The surface covered by this binder was a patchwork of helices, loops and a little strand. The helices presented a tryptophan among charged side chains, the strand a serine, and the loops a histidine and a run of glycine, leucine and proline. It belonged to the bacterial UPF0303 protein SAMN04489732_123140.

Here is the target sequence: MTTATELLEQEGRLTFTRFDNETALALGEHLLAAARARSLPVTISVRRNGQRLFHAALPGTSADNDAWIERKSRVVDRYGHSSFLVGTQFREKGSSFEADSRLDPDLYAAHGGVFPVIVAGVGPIGTVGVSGLPQADDHAFVVEQLASFLAG

And here is the starting minibinder, 89 residues long: SNMTQEELLEESVRLFKKGANLGPDNLDVAVDDIKYMAKKKYGKNKKLIKKFEEVLKKGYKKIAKQGLKLTEDDFKEFEKDMKEVMDEA

Structure prediction before any mutation:
Amino acid sequence: MTTATELLEQEGRLTFTRFDNETALALGEHLLAAARARSLPVTISVRRNGQRLFHAALPGTSADNDAWIERKSRVVDRYGHSSFLVGTQFREKGSSFEADSRLDPDLYAAHGGVFPVIVAGVGPIGTVGVSGLPQADDHAFVVEQLASFLAG
Amino acid sequence: SNMTQEELLEESVRLFKKGANLGPDNLDVAVDDIKYMAKKKYGKNKKLIKKFEEVLKKGYKKIAKQGLKLTEDDFKEFEKDMKEVMDEA
Repeated sequence: MTTATELLEQEGRLTFTRFDNETALALGEHLLAAARARSLPVTISVRRNGQRLFHAALPGTSADNDAWIERKSRVVDRYGHSSFLVGTQFREKGSSFEADSRLDPDLYAAHGGVFPVIVAGVGPIGTVGVSGLPQADDHAFVVEQLASFLAG
Repeated sequence: SNMTQEELLEESVRLFKKGANLGPDNLDVAVDDIKYMAKKKYGKNKKLIKKFEEVLKKGYKKIAKQGLKLTEDDFKEFEKDMKEVMDEA
């Protein structure tokens, strides 16, 4: 089981030096190519400061996936951490986000799939995420693709 | 303190069926809720909690791997598996 400490360490490693529109397009294309190669039924979203910079919906998804990305993105925007890390923090305390966050579950979901776009020296400024797989798989895909994107 | 074994079983099946029928994101919510309830009732028994998690993971694998909605027989199997774990308590 991935710990909150491990998830926080991911955020310290997976940072950008800049994140303009061209970077967001390239990141979205990177995720899309990998998802297509694996035939993943996911919707992909990249946002910065509330602007949708990339959005693609693969076969097997629907408007419901958009709603889940929005719920998870609201958690990232509010807490400054991935939706998986936030959910994990509640679970490690013996609680759940649903039980103890005091936030509307129609608007917020603290499950894996959306990760903060973090600019070094600035902090989180956007979100990158997918919806369509079990939460650990959604989170792992995003992290894997961020790592390869940033390495390359 | 709150739920009997029978109430926990009924609620777990209800939540799992609801989540499974709606898709992976909804199942994620249901699974977290079921885990929370199981931990409240059985949390000192680490082996039992691990067995609950294995039953829940089995349901995830069916949805993720096959891409098909679960059947009533699948939900009966889930109920049986959960009851077997609870009966070991």

Every structure was predicted, and every verdict on binding was computed from those structures rather than measured.

At the start, the binder's second helix lay across the site, with contacts running from its P24 to its Y36, while Y60 on its third helix rested against the target's P134. Each trial made one or two replacements in the best design so far, which I'll call the baseline.

Trial 1 was I63→Y, in the binder's third helix. After this replacement, the binder showed a large gain in predicted affinity over the starting design. Neither side chain kept a steady contact with the target, so direct contacts did not explain it. The binder's loop residue L68 did settle against the target's P134, which suggests an indirect effect on how the binder sat. Y63 entered the baseline.

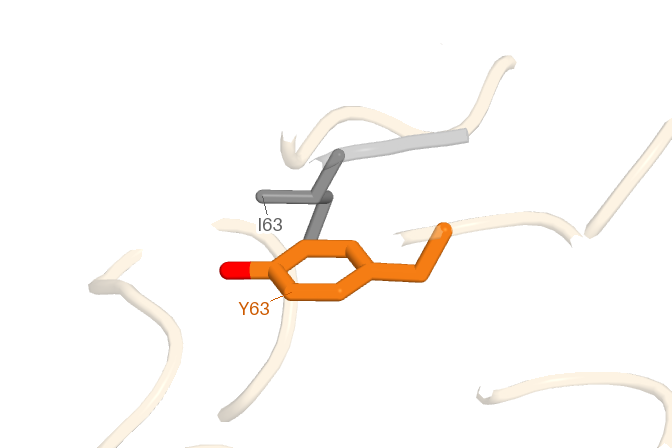
I63→Y, with the old side chain gray and the new one orange; target residues, blue in the close-ups, are too distant to be drawn here. Throughout, dashed lines are the polar contacts of just the one model drawn; the description keeps to bonds found in a majority of the models.

Trial 2, V29→M in the second helix, gave what was predicted to be a far worse binder. Valine had touched the target's W68, E98 and H111. Methionine kept only W68, against which the binder's N26 now also packed. A compact, branched side chain may have fitted this space better than a long, flexible one. Valine stayed.

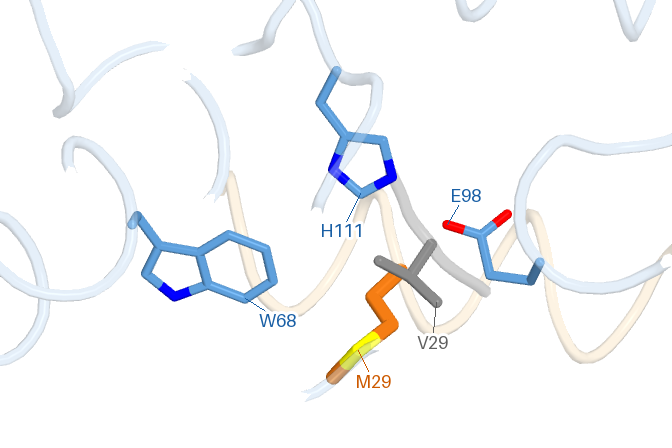
V29→M beside the target's W68, E98 and H111.

In trial 3, the Y60→V variant, set against the baseline, was modelled as a stronger binder. Both side chains reached the target's P134 from the third helix, but with valine there, the binder's Y63 reached it too. Perhaps removing one bulky ring let the other close in on the proline. The binder's K35 also came near the like-charged target R91, evidently a tolerable cost. V60 was carried forward.

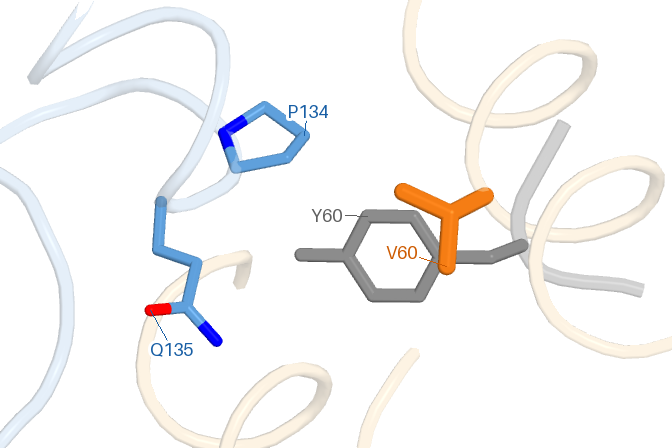
Y60→V with the target's P134 and Q135.

Trial 4 paired D25→Y with N26→I in the second helix, and the computed effect on binding was strongly negative. The binder's D25 had lain against the target's W68, formed a salt bridge with K72 and hydrogen-bonded to S131, while its neighbour N26 only grazed that tryptophan. The variant could not be placed reliably on the target. Losing the salt bridge was a plausible cause, though the two replacements were not separated. Neither was kept.

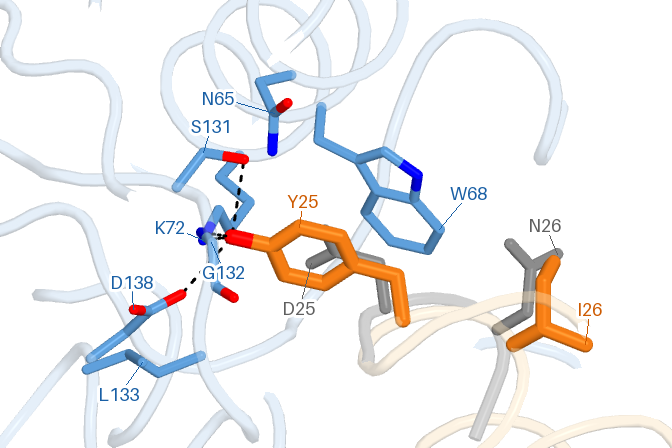
D25→Y and N26→I among the target's N65, W68, K72, S131, G132, L133 and D138.

After D28→N in trial 5, the binder showed a large loss in expected affinity. This second-helix aspartate had nestled against the target's H111, P134 and Q135, with a hydrogen bond to the Q135 backbone. Asparagine is nearly the same size but neutral, and it yielded no dependable binding arrangement. I would infer that the charged carboxylate mattered, perhaps as the better partner for a backbone NH. The baseline stood.

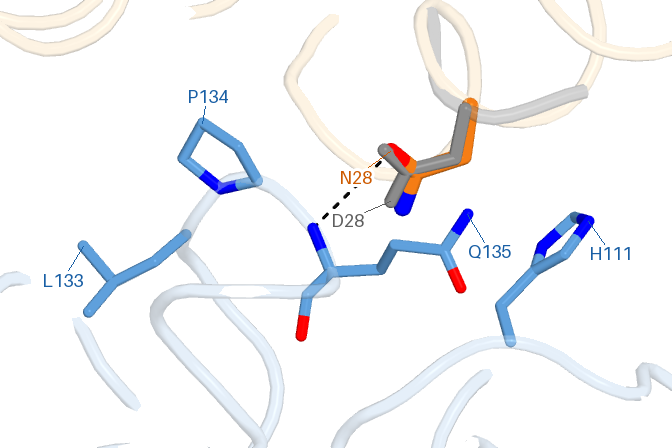
D28→N near the target's H111, L133, P134 and Q135.

Trial 6 combined P24→L and D25→M, and the prediction was a much poorer binder. The binder's P24, early in the second helix, had fitted against the target's G132, L133 and P134. With both replacements, the binder's position became uncertain. Added bulk at 24 or the missing charge at 25 could have been responsible, and both were dropped.

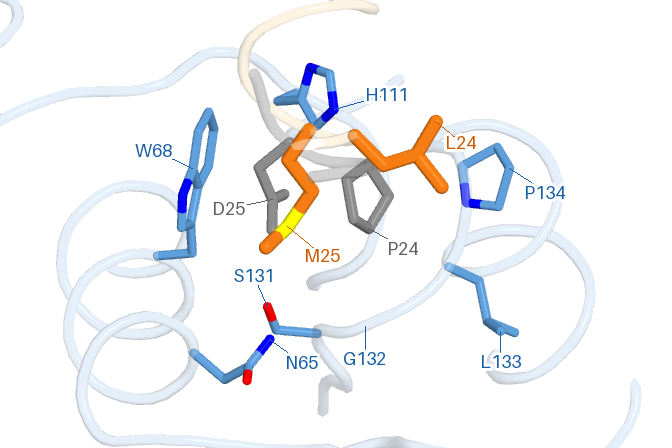
P24→L and D25→M with the target's N65, W68, H111, S131, G132, L133 and P134.

The variant in trial 7, carrying D25→V and K57→L, was computed to bind far more weakly than the baseline. No trustworthy model of the complex emerged. The binder's K57, in the third helix, had held no steady target contact, so suspicion fell on the loss of the aspartate's polar bonds, although this pair could not prove it. The baseline was unchanged.

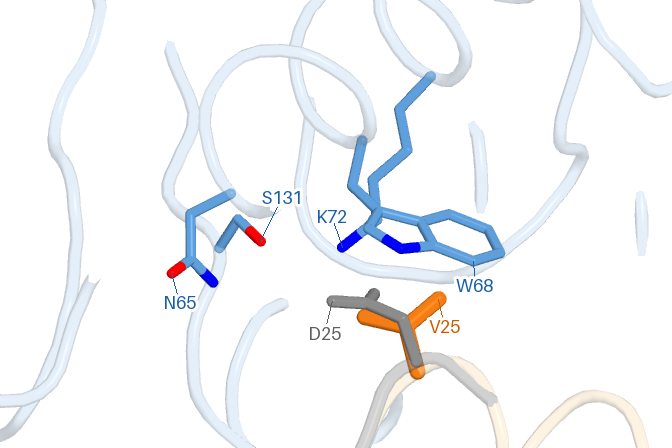
D25→V beside the target's N65, W68, K72 and S131.

In trial 8, the effect of D28→Y on predicted binding was sharply negative. A large aromatic ring replaced the small acid that had bonded to the backbone of the target's Q135, and the model gave no clear placement. Both crowding and lost charge were possible reasons. Aspartate remained.

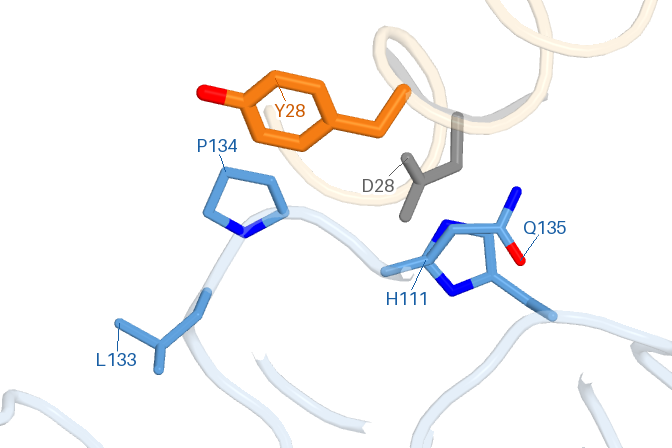
D28→Y with the target's H111, L133, P134 and Q135.

Trial 9 brought K39→N and K57→E, after which the binder gained predicted affinity. In the second helix, K39 had touched the target's G94 and hydrogen-bonded to the backbone of R91; asparagine kept just the G94 contact. Binder position 57 had no steady partner before or after, while the binder's D32 gained a contact with the target's E98. Less positive charge near the target's R91 may have helped, but neither replacement could take the credit alone. Both joined the baseline.

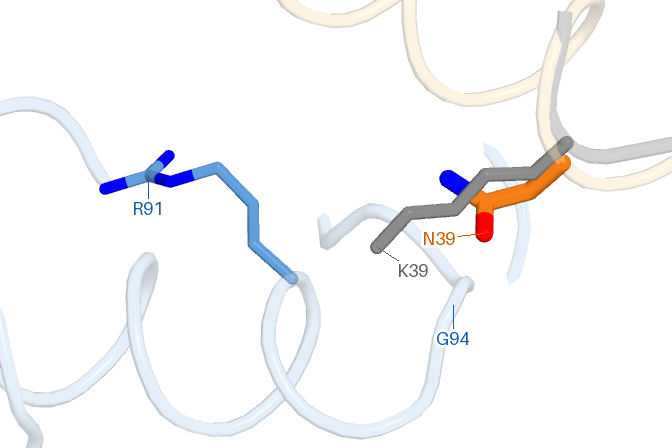
K39→N next to the target's R91 and G94.

Trial 10, D28→E, came out as a far worse binder in the prediction. Glutamate preserved the charge and added a single methylene, yet the complex could no longer be modelled with confidence. Charge alone was apparently insufficient: the bond to the target's Q135 backbone probably depended on aspartate's shorter reach as well. The replacement was set aside.

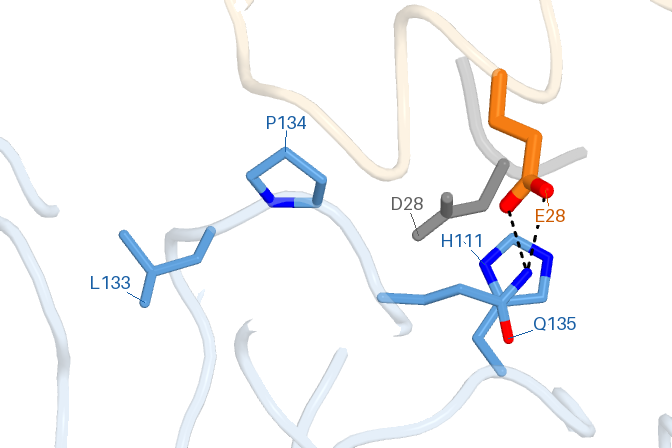
D28→E alongside the target's H111, L133, P134 and Q135.

In trial 11, the L68→F variant was a weaker predicted binder than the baseline. From its loop, the binder's leucine had touched the target's P134, and phenylalanine extended that to P41 and L133. The wider contact did not explain the loss, though the rigid ring may have fitted awkwardly. Touching more of a target need not mean fitting it better. Leucine was retained.

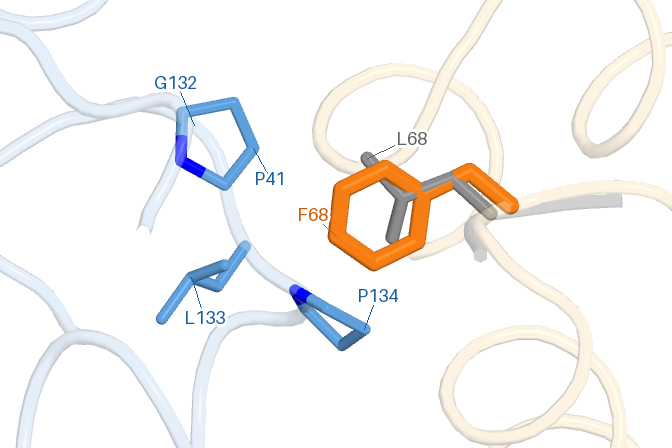
L68→F with the target's P41, G132, L133 and P134.

Trial 12 was D28→Q, and its modelled effect on binding was heavily negative. Glutamine changed both the length and the charge of the side chain that had sat by the target's H111, P134 and Q135. The resulting structure was too uncertain to read contacts from, but the outcome agreed with those for asparagine and glutamate. The baseline held.

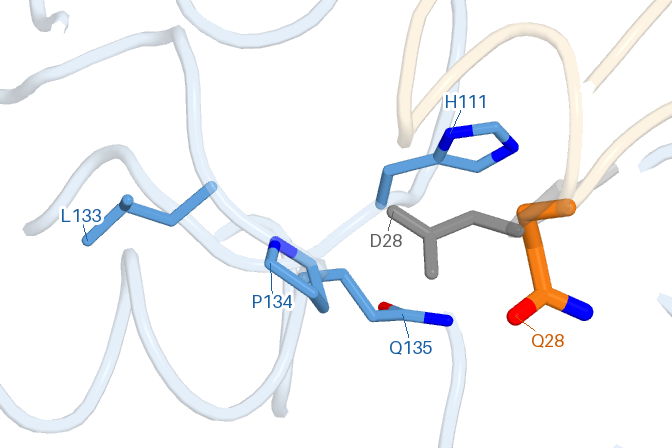
D28→Q near the target's H111, L133, P134 and Q135.

After P24→A in trial 13, predicted affinity was about level with the baseline. Alanine still met the target's L133 and P134 but gave up G132, and the binder's D32 lost its contact with the target's E98. A small nonpolar side chain seemed able to do most of proline's job. With no clear gain, proline stayed.

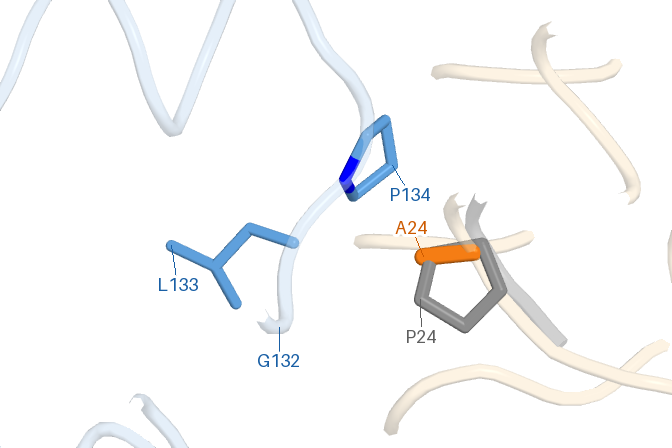
P24→A beside the target's G132, L133 and P134.

Trial 14, D25→E, produced a binder expected to be weaker. Glutamate kept the contacts with the target's W68, K72 and S131, remained near the like-charged D138, and added a hydrogen bond to the G132 backbone. Elsewhere, the binder's V29 lost the target's H111, and the binder's D32 lost the target's E98. The longer acid may have nudged the helix out of position, and it was not kept.

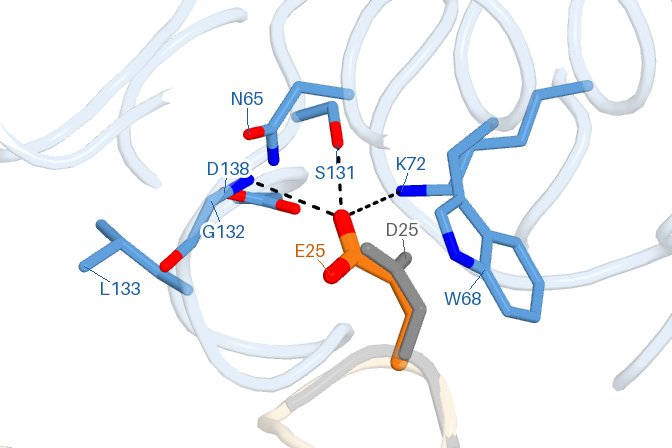
D25→E among the target's N65, W68, K72, S131, G132, L133 and D138.

In trial 15, the variant with N26→M and K35→L, both in the second helix, was predicted to bind more strongly than the baseline. Methionine lay against the target's W68, which asparagine had only brushed. Leucine made little contact with the target's R91 but removed a positive charge beside it. Either better nonpolar packing or less repulsion could have helped. The binder's D25 also moved clear of the target's D138, although its D33 approached the target's E98 and its V29 lost the target's W68 and H111. Both replacements were adopted.

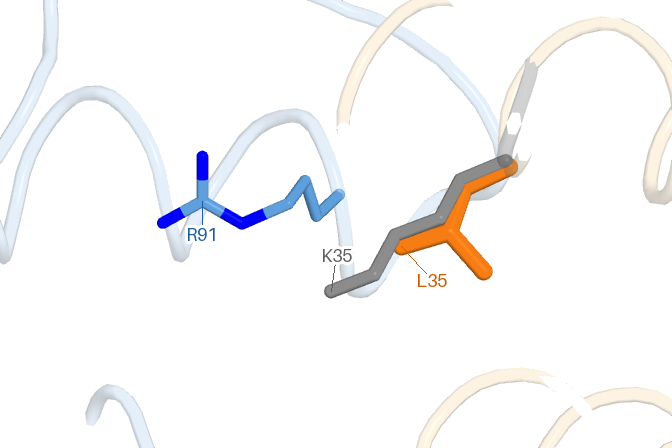
K35→L next to the target's R91.

In trial 16, the computed effect of D28→H on binding was strongly negative. No reliable placement was found for the variant. Histidine, bulkier and usually neutral, presumably could not reproduce aspartate's fit against the target's Q135 backbone, and the baseline stayed as it was.

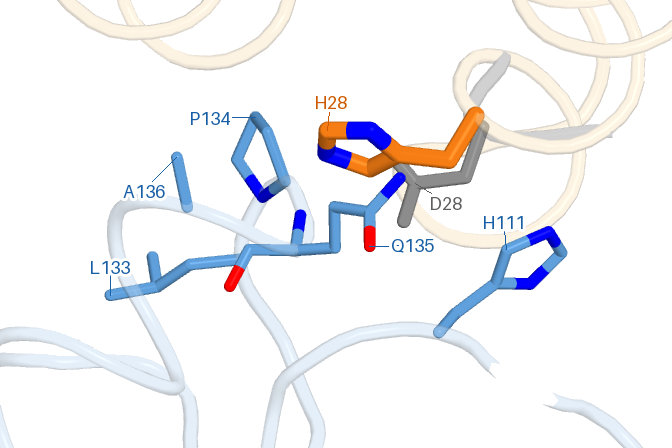
D28→H, laid onto the earlier design's pose, with the target's H111, L133, P134, Q135 and A136.

Trial 17 put D28→Q into the updated baseline, after which the binder showed a large drop in predicted affinity. This time the contacts could be read. Glutamine touched the target's H111 and Q135 and hydrogen-bonded to the latter, but lost the backbone bond and the P134 contact. The target's H111 also switched its hydrogen bond from the binder's D32 to the binder's D25, suggesting a disturbed polar network. Aspartate was kept.

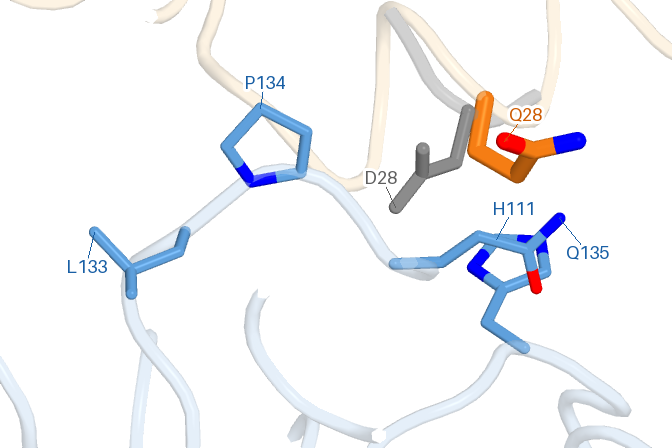
D28→Q with the target's H111, L133, P134 and Q135.

The best design overall came from trial 15 and carried N26→M, K35→L, K39→N, K57→E, Y60→V and I63→Y. Its interface was modelled with confidence, and it was predicted to bind far better than the start.

Here is its sequence: SNMTQEELLEESVRLFKKGANLGPDMLDVAVDDILYMANKKYGKNKKLIKKFEEVLEKGVKKYAKQGLKLTEDDFKEFEKDMKEVMDEA

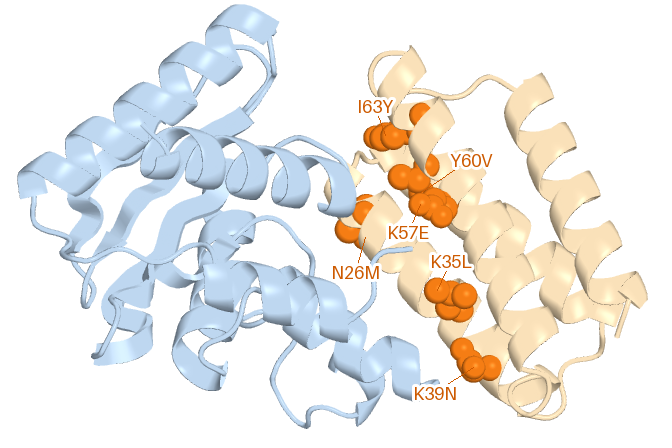
The whole final complex, with the target pale blue, the binder pale orange and the side chains that differ from the start as orange spheres.

So what did this target want from a binder? Above all, the predictions favored two short acids on the binder's second helix: D28 at the backbone of the target's Q135, and D25 at the target's K72 and W68. Farther along, the binder's D32 bonded to the target's R91 and H111, and the binder's Y36 covered the target's S95 and A99, though neither position was varied.

Around the target's P134, they favored a snug, largely nonpolar cluster from the binder: proline or alanine at 24, valine at 60, tyrosine at 63 and leucine at 68. They also favored the binder's M26 with L35, facing the target's W68 and R91, and its N39 with E57, which ended up by the target's G94 and M1, but these were tested only as pairs. The things to avoid, by these predictions, were methionine at binder position 29, aromatic bulk at 60 or 68, and departures from aspartate at 25 or 28, even one as modest as glutamate.